# An antibody Fv against a moth Kazal-like domain

The target was a Kazal-like domain-containing protein from Noctuidae, possibly represented here by a single domain.

Target sequence: MDYKLVFFVALMMSSAMSVPRGPSCPCPKIYMPVCAMVSNHKTTFNSMCEYQCEQNFVLHNGGTMELLYTGSRCQ

Starting Fv: VH: EVQLQQSGAELVRPGASVKLSCTTSGFDITDTLLHWVKQRPEQGLEWIGRLQPDRGITKYDPKFQGKATITVDTSSNTAYLHLSSLTSEDTAVYYCDGLHPNDLEDYWGPGTSVTVSS VL: DIVMTQSPSSLTVTTGEKVTMTCKSSQSLYLSMYNKNFLTWYQQKPGQSPKLLIYWASNRASGVPDRFTGSGSGTDFTLSISGVQAEDLAVYYCQNALTSVVTFGAGTKLELK

Predicted starting complex, target first:
């Protein structure tokens, strides 16, 4: 297991939050927000679809994601 | 009651830039997901892009990359559409289209008319 | 990008008639995560903003009369108006609401004789 890749991806994920890195994930025009912890940063997703899209990317690159709650943006 | 207010009509020269606004009334813009849509005279609807105001995250149709820039000032409840290097093809009405959290029914602003003429 | 094809481009009818128009998408608009077809219908009356008519292919938005019926699934969708009224004069647009890049059909213009 390559923990160096995990650290590198975690840093990239912080930067990637401002850059759309999931354009291959078709997600619908809805706003059903969820709040998650993405590598120690609270992050609001427009829907569960965007959360799962980002989760696939983050987990494959050794990062962490935890769903905190649904139904509202991060406070 | 949630309302979207849009800035007034613009008459501009080719090559200029314009900044159109969309302001939420009675609701915090950070609780809204916003889309921008273009409609040329006598023509259909074209999606420009979207904004997630609380994160400042945007997504654009590739056709509008370099033409349109969406920004937000959350303290004034206002989103902006910046259009650069205007040509006659930019003559259109520009709408903002908003979504409330957990509400499937969107609502549209009244539109802003932009006329590009020499 | 998902191409949305509407037909006919225009219809001319008399009040009281039933009107049917179609929208076809180049790809399925069904998403299993939500068990819904993400097809939206808008009504745009002359000089006005678009107004939401139907979401999820068949759900009428608030305040939309029950003479408007949306149906269909996958790639083939229909909007019907039973007993057309004068206030129904508009252009009707379908919209792909499934993908990140939103796309619209070219519209069907409804006119009265």
């Amino acid at each position: 297991m390559d923990y160096k890749l995990v650290f590198f991806v975690a840093l990239m994920m912080s930067s990637a939050m401002s850059v759309p890195r999931g354009p291959s994930c078709p997600c619908p025009k809805i706003y059903m927000p969820v709040c998650a912890m993405v590598s120690n940063h609270k992050t609001t997703f427009n829907s569960m679809c965007e959360y799962q899209c980002e989760q696939n990317f983050v987990l494959h690159n050794g990062g962490t994601m935890e769903l905190l709650y649904t139904g509202s943006r991060c406070q | 009651e949630v309302q979207l207010q849009q800035s007034g009509a613009e008459l501009v020269r080719p090559g200029a830039s314009v900044k159109l606004s969309c302001t939420t009334s009675g609701f915090d813009i950070t609780d809204t997901l916003l889309h921008w849509v273009k409609q040329r005279p006598e023509q259909g609807l074209e999606w420009i892009g979207r904004l997630q105001p609380d994160r400042g995250i945007t997504k654009y149709d590739p056709k509008f990359q370099g033409k349109a820039t969406i920004t937000v000032d959350t303290s004034s409840n206002t989103a902006y559409l910046h259009l650069s290097s205007l040509t006659s093809e930019d003559t259109a009405v520009y709408y903002c289209d908003g979504l409330h959290p957990n509400d499937l029914e969107d609502y549209w602003g009244p539109g802003t008319s932009v006329t590009v003429s020499s | 990008d998902i191409v949305m094809t509407q037909s006919p481009s225009s219809l001319t009818v008399t009040t009281g008639e039933k009107v049917t128009m179609t929208c076809k998408s180049s790809q399925s608009l069904y998403l299993s995560m939500y068990n819904k077809n993400f097809l939206t219908w808008y009504q745009q009356k002359p000089g006005q903003s678009p107004k939401l008519l139907i979401y999820w292919a068949s759900n009428r938005a608030s305040g939309v009369p029950d003479r408007f019926t949306g149906s269909g699934s996958g790639t083939d969708f229909t909007l019907s108006i039973s007993g057309v009224q004068a206030e129904d004069l508009a252009v009707y647009y379908c919209q792909n609401a499934l993908t990140s890049v939103v796309t619209f059909g070219a519209g069907t213009k409804l006119e009265l004789k």

All structures and binding outcomes were estimated by computation, and none was measured. Numbering runs sequentially along each chain rather than following an antibody scheme.

The starting design sat mainly over the target loop from C25 to P33. Target K29 formed salt bridges with VH D97 and D106 and hydrogen bonds with VL Y42 and the backbone of VL A97. Beside it, CDR-L1 packed against target P28, I30 and C49. On the VH side, CDR-H1 reached target R73, while CDR-H2 met the strand carrying target T43 and T44. Each round tested a change to the incumbent, the best design up to that point.

## Round 1: VH N102G

VH N102, in CDR-H3, shared a backbone hydrogen bond with target Y31 and also bonded to the backbone of target G71. The glycine variant was predicted to associate less readily than the incumbent and was dropped. Its placement was uncertain, but glycine probably forfeited the G71 bond and loosened the loop.

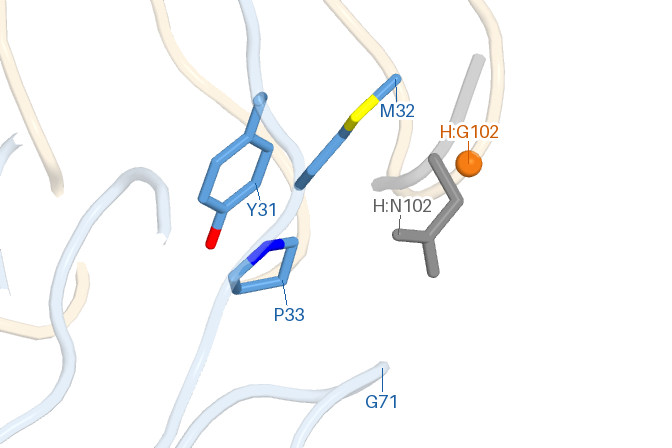
VH N102G, laid onto the earlier pose, near target Y31, M32, P33 and G71, with the old side chain gray, the new one orange and target residues blue. Dashes in these pictures mark polar contacts in a single prediction; the text goes by what most predictions agree on, which may be fewer bonds.

## Round 2: VL S100G

VL S100, in CDR-L3, hydrogen-bonded to the backbone of target C25. With glycine there, predicted binding weakened sharply, and serine stayed. No reliable pose emerged. Losing the hydroxyl and adding backbone flexibility may both have unsettled this edge of the interface.

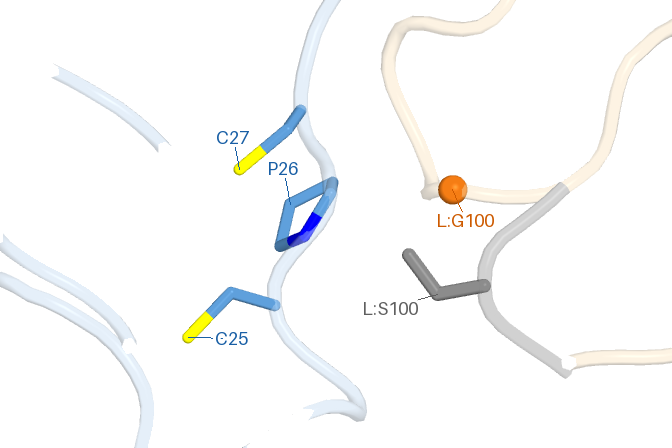
VL S100G beside target C25, P26 and C27.

## Round 3: VH I57F

VH I57, in CDR-H2, had no consistent contact with the target. Predicted affinity for the phenylalanine variant fell steeply, and the change was discarded. The complex could not be modelled with confidence, leaving only the conjecture that a bulky ring disturbed CDR-H2.

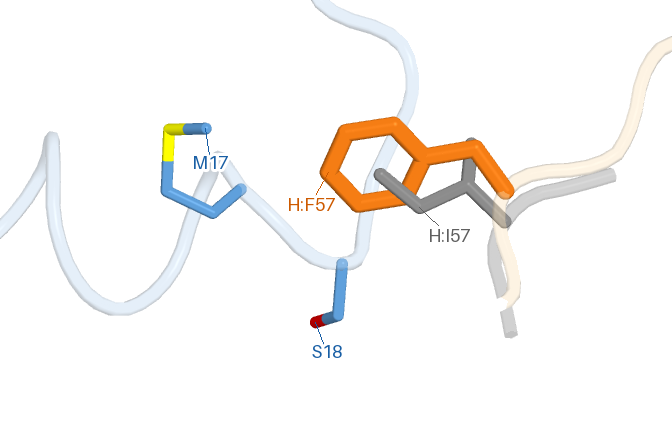
VH I57F, laid onto the earlier pose, with target M17 and S18.

## Round 4: VH I57L

The same isoleucine, without a lasting target partner, was next changed to its isomer. With leucine, predicted binding was enhanced, and the variant became the incumbent. VH L57 made no consistent contact either, so the contacts do not explain the gain. Perhaps the loop accommodated leucine better than either a β-branched or an aromatic side chain.

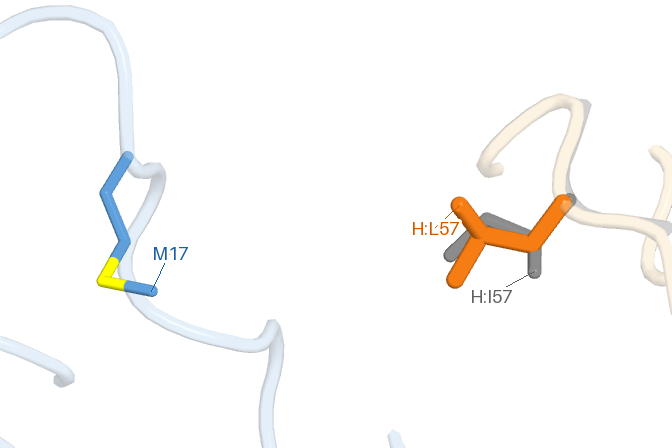
VH I57L with target M17.

## Round 5: VH P101A

VH P101, in CDR-H3, rested against target Y31 and P33. The alanine variant ranked above the incumbent as a predicted binder and replaced it.

Alanine kept both partners, suggesting that a methyl group sufficed and that removing proline's ring let the loop settle more comfortably. Elsewhere, VH T30 traded its backbone hydrogen bond to target R73 for packing, and VL M33 lost contact with target M48.

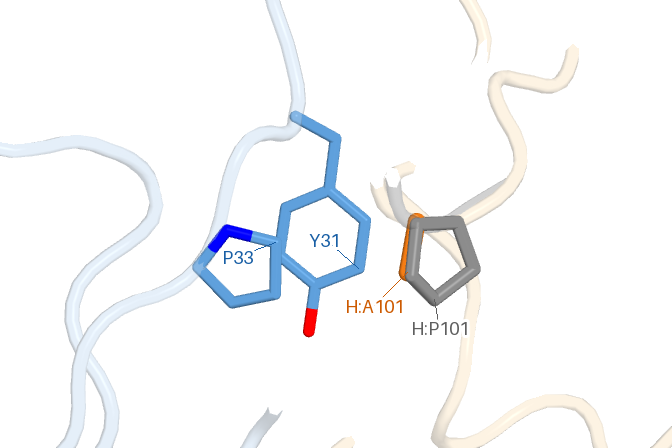
VH P101A against target Y31 and P33.

## Round 6: VH L33F

VH L33, in CDR-H1, lay against target Y31 and N46. With phenylalanine, modelled affinity was far lower, so leucine remained.

The ring touched the same residues, and the VH T30 backbone gained a hydrogen bond to target Y31. However, VH D54 lost a salt bridge to target R73, and VL Y34 lost a bond to the target C49 backbone. Such scattered shifts suggest that the larger side chain nudged the target out of position.

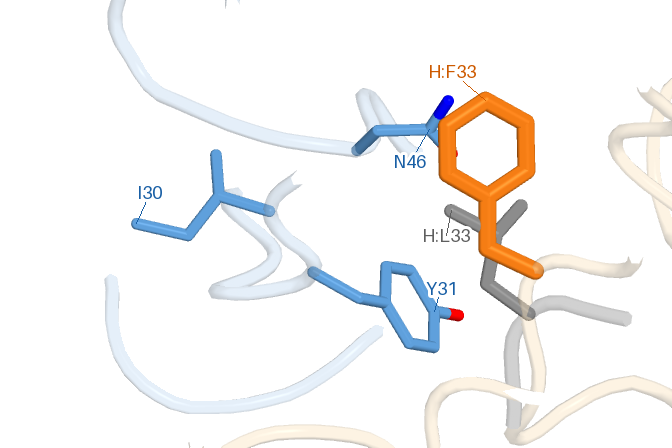
VH L33F among target I30, Y31 and N46.

## Round 7: VH H35E

VH H35, in CDR-H1, packed against target K29. The glutamate variant was expected to associate less readily and was not retained.

Glutamate kept the packing and added a salt bridge to the lysine, while VH D28 gained one to target R73. Against this, VH R50 lost its salt bridge to target E50, and VL Y34 and S100 lost their bonds to the target backbone. The lysine already had acidic partners, so another carboxylate may have brought more repulsion and desolvation cost than attraction.

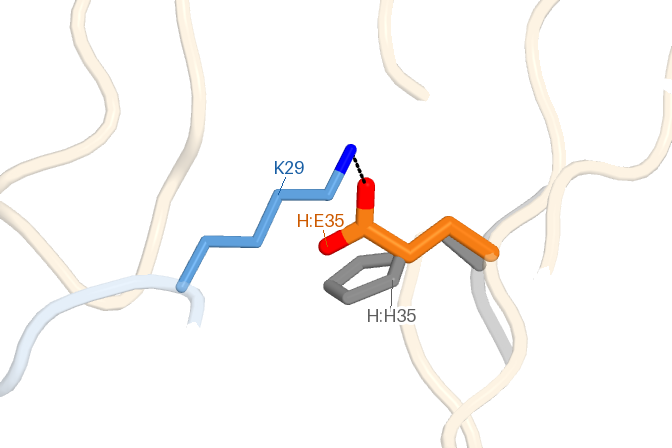
VH H35E next to target K29.

## Round 8: VH D106S

VH D106, in CDR-H3, formed a salt bridge with target K29. Serine greatly weakened predicted binding, and the incumbent stood. The short, neutral side chain only grazed the lysine, which also lost its hydrogen bond to VL Y42. The carboxylate had probably both balanced the lysine's charge and positioned it for the tyrosine.

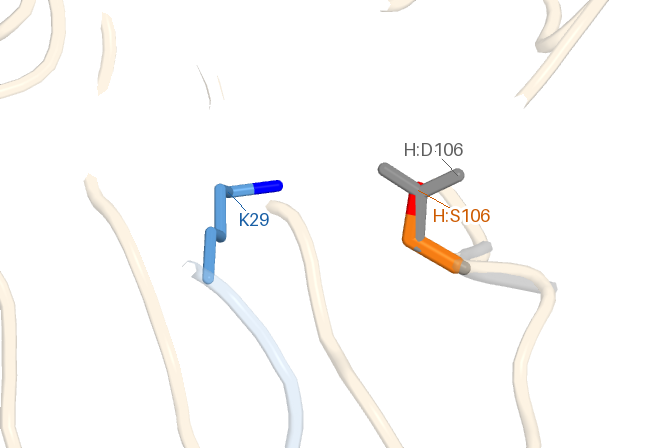
VH D106S next to target K29.

## Round 9: VH T30L

VH T30, in CDR-H1, hydrogen-bonded to target R73 and packed against it. Predicted affinity went up with leucine, and the change was carried forward alongside VH I57L + P101A.

Leucine kept the packing and hydrogen-bonded to the arginine through its backbone. Arginine has a hydrocarbon stem beneath its charged tip, and covering more of that stem plausibly outweighed the loss of threonine's hydroxyl.

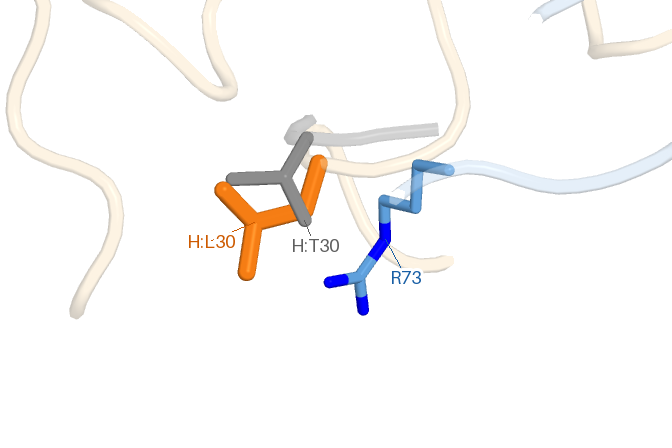
VH T30L against target R73.

## Round 10: VL M33L

VL M33, in CDR-L1, now touched M48, C49 and Q52 on the target helix. With leucine, predicted binding was essentially maintained, and the incumbent was kept. Leucine reached the same residues, although VH L30 lost its backbone bond to target R73. This patch apparently accepted either medium-sized hydrophobic side chain.

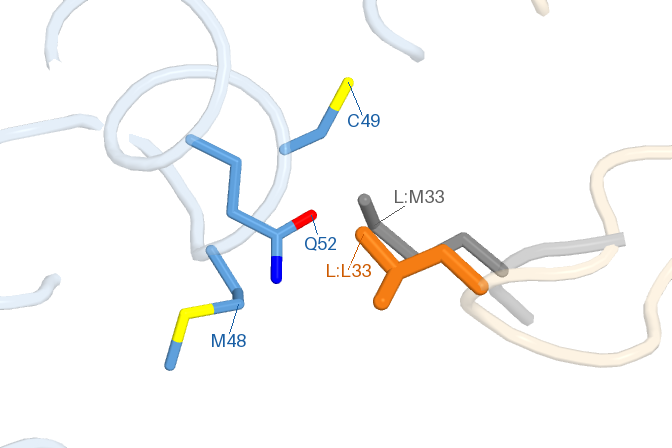
VL M33L against target M48, C49 and Q52.

## Round 11: VL Y34I

VL Y34, in CDR-L1, packed against target P28, I30 and C49 and hydrogen-bonded to the C49 backbone. The isoleucine variant ranked below the incumbent in predicted binding and was set aside.

Isoleucine held no stable contact, probably because it lacked tyrosine's reach and hydroxyl. Neighboring VL M33 also lost target C49, while VH N102 gained packing against target M32.

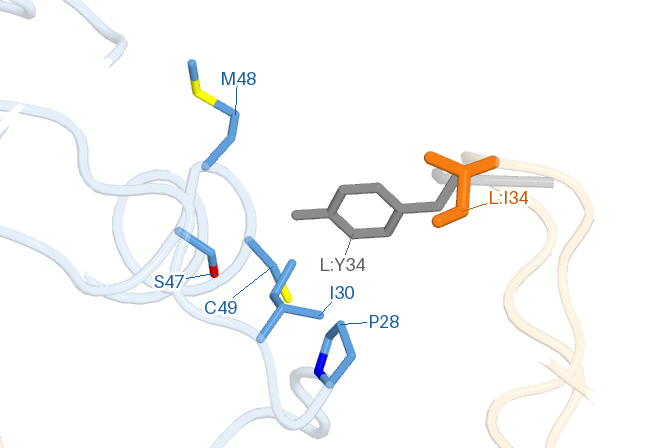
VL Y34I with target P28, I30, S47, M48 and C49.

## Round 12: VH D106E

The aspartate paired with target K29 was lengthened to glutamate. Computed affinity was about the same, so the incumbent remained.

The salt bridge survived. Elsewhere, VL F38 gained packing against target I30, and VH D54 lost its salt bridge to target R73. Together with the serine result, this suggests that charge mattered more here than exact length.

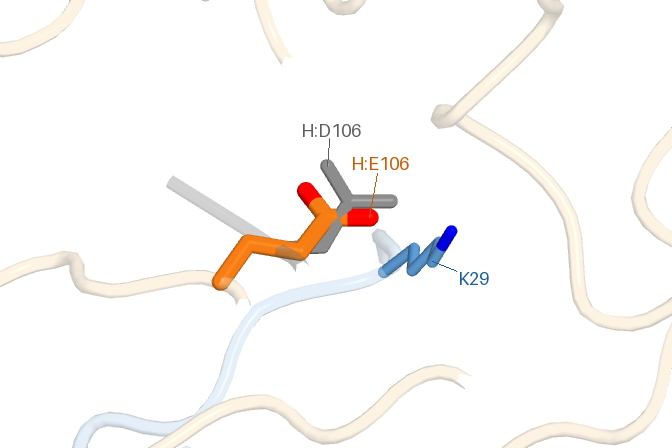
VH D106E next to target K29.

## Round 13: VH L99K

VH L99, in CDR-H3, packed against target K29 and I30. The lysine variant was predicted to associate far less readily and was dropped.

The new side chain only brushed target K29 and Y31. VH D97 lost its salt bridge to target K29, and VH L30 and D54 lost their polar links to target R73, though VL L98 gained contact with target C27. Besides sacrificing hydrophobic packing, the added positive charge probably repelled the target lysine and competed for its acidic partners.

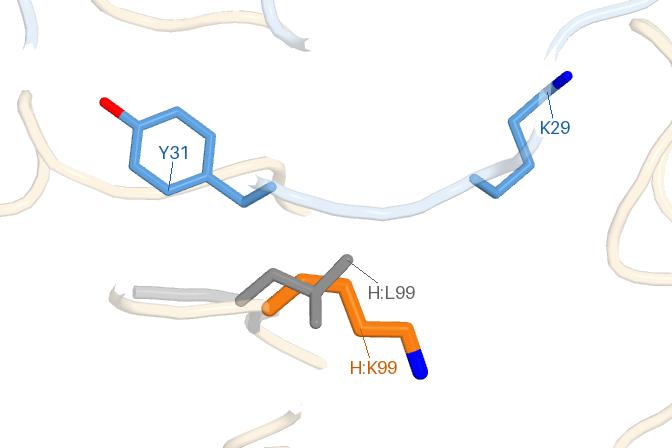
VH L99K near target K29 and Y31, with the old binder laid onto the new pose.

## Round 14: VH T32N

VH T32, in CDR-H1, made only glancing contact with target Y31. With asparagine, predicted binding was roughly unchanged, and threonine stayed. The contact remained marginal, suggesting that neither side chain contributed much. VH L30 again lost its backbone bond to target R73 without evident cost.

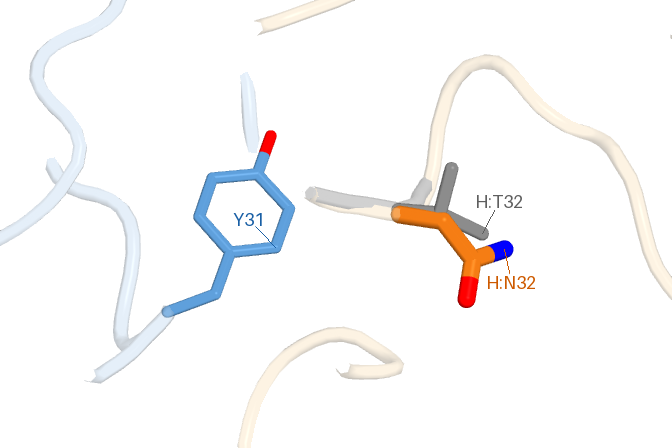
VH T32N near target Y31.

## Round 15: VL Y34L

The tyrosine spanning target P28, I30 and C49, and bonded to the C49 backbone, was changed to leucine. Predicted affinity went down, and tyrosine was retained. Like isoleucine, leucine made no lasting contact. Hydrophobicity alone appeared insufficient, although these changes could not separate the ring's contribution from the hydroxyl's.

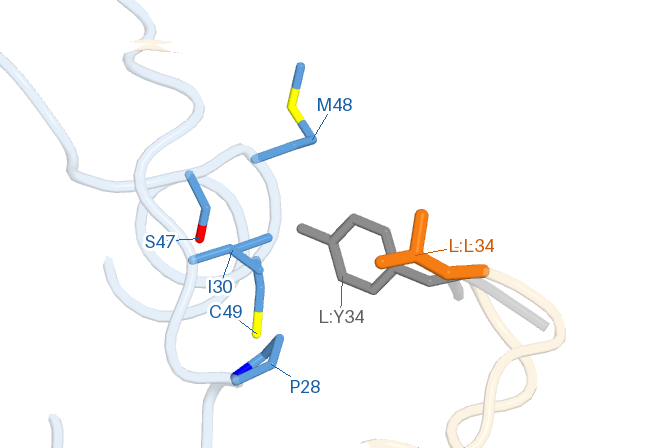
VL Y34L with target P28, I30, S47, M48 and C49.

## The resulting design

The best design carried VH T30L + I57L + P101A. It ranked far above the start as a predicted binder, with moderate confidence in the modelled interface.

Final Fv: VH: EVQLQQSGAELVRPGASVKLSCTTSGFDILDTLLHWVKQRPEQGLEWIGRLQPDRGLTKYDPKFQGKATITVDTSSNTAYLHLSSLTSEDTAVYYCDGLHANDLEDYWGPGTSVTVSS VL: DIVMTQSPSSLTVTTGEKVTMTCKSSQSLYLSMYNKNFLTWYQQKPGQSPKLLIYWASNRASGVPDRFTGSGSGTDFTLSISGVQAEDLAVYYCQNALTSVVTFGAGTKLELK

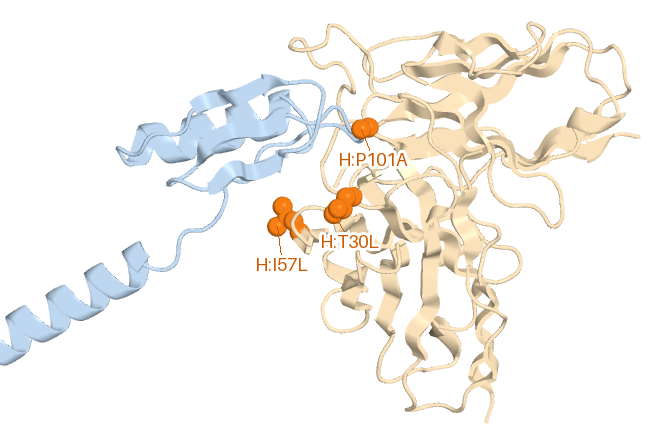
The whole final complex, with the target pale blue, the binder pale orange and side chains that differ from the start as orange spheres.

## What the predictions favor

Target K29 appears to anchor the interface. Around it, the predictions favor aspartate or glutamate at VH 106, leucine at VH 99 and histidine at VH 35, alongside the untested VH D97 and VL Y42. They disfavor removing the acid at VH 106, adding one at VH 35, or placing lysine at VH 99.

Target R73, flanked in the final model by VH D28, D31 and D54, favors leucine over threonine at VH 30. Against target Y31, the preference is for modest nonpolar side chains: alanine at VH 101 and leucine at VH 33. Leucine is also preferred at VH 57, despite its lack of steady contact. Phenylalanine is best avoided at both VH 33 and VH 57.

Toward the target helix, VL 33 accepts methionine or leucine, but VL 34 favors tyrosine over the shorter aliphatic residues tried. Finally, the predictions favor keeping VH N102 and VL S100, which hydrogen-bond to the target backbone, over replacing either with glycine.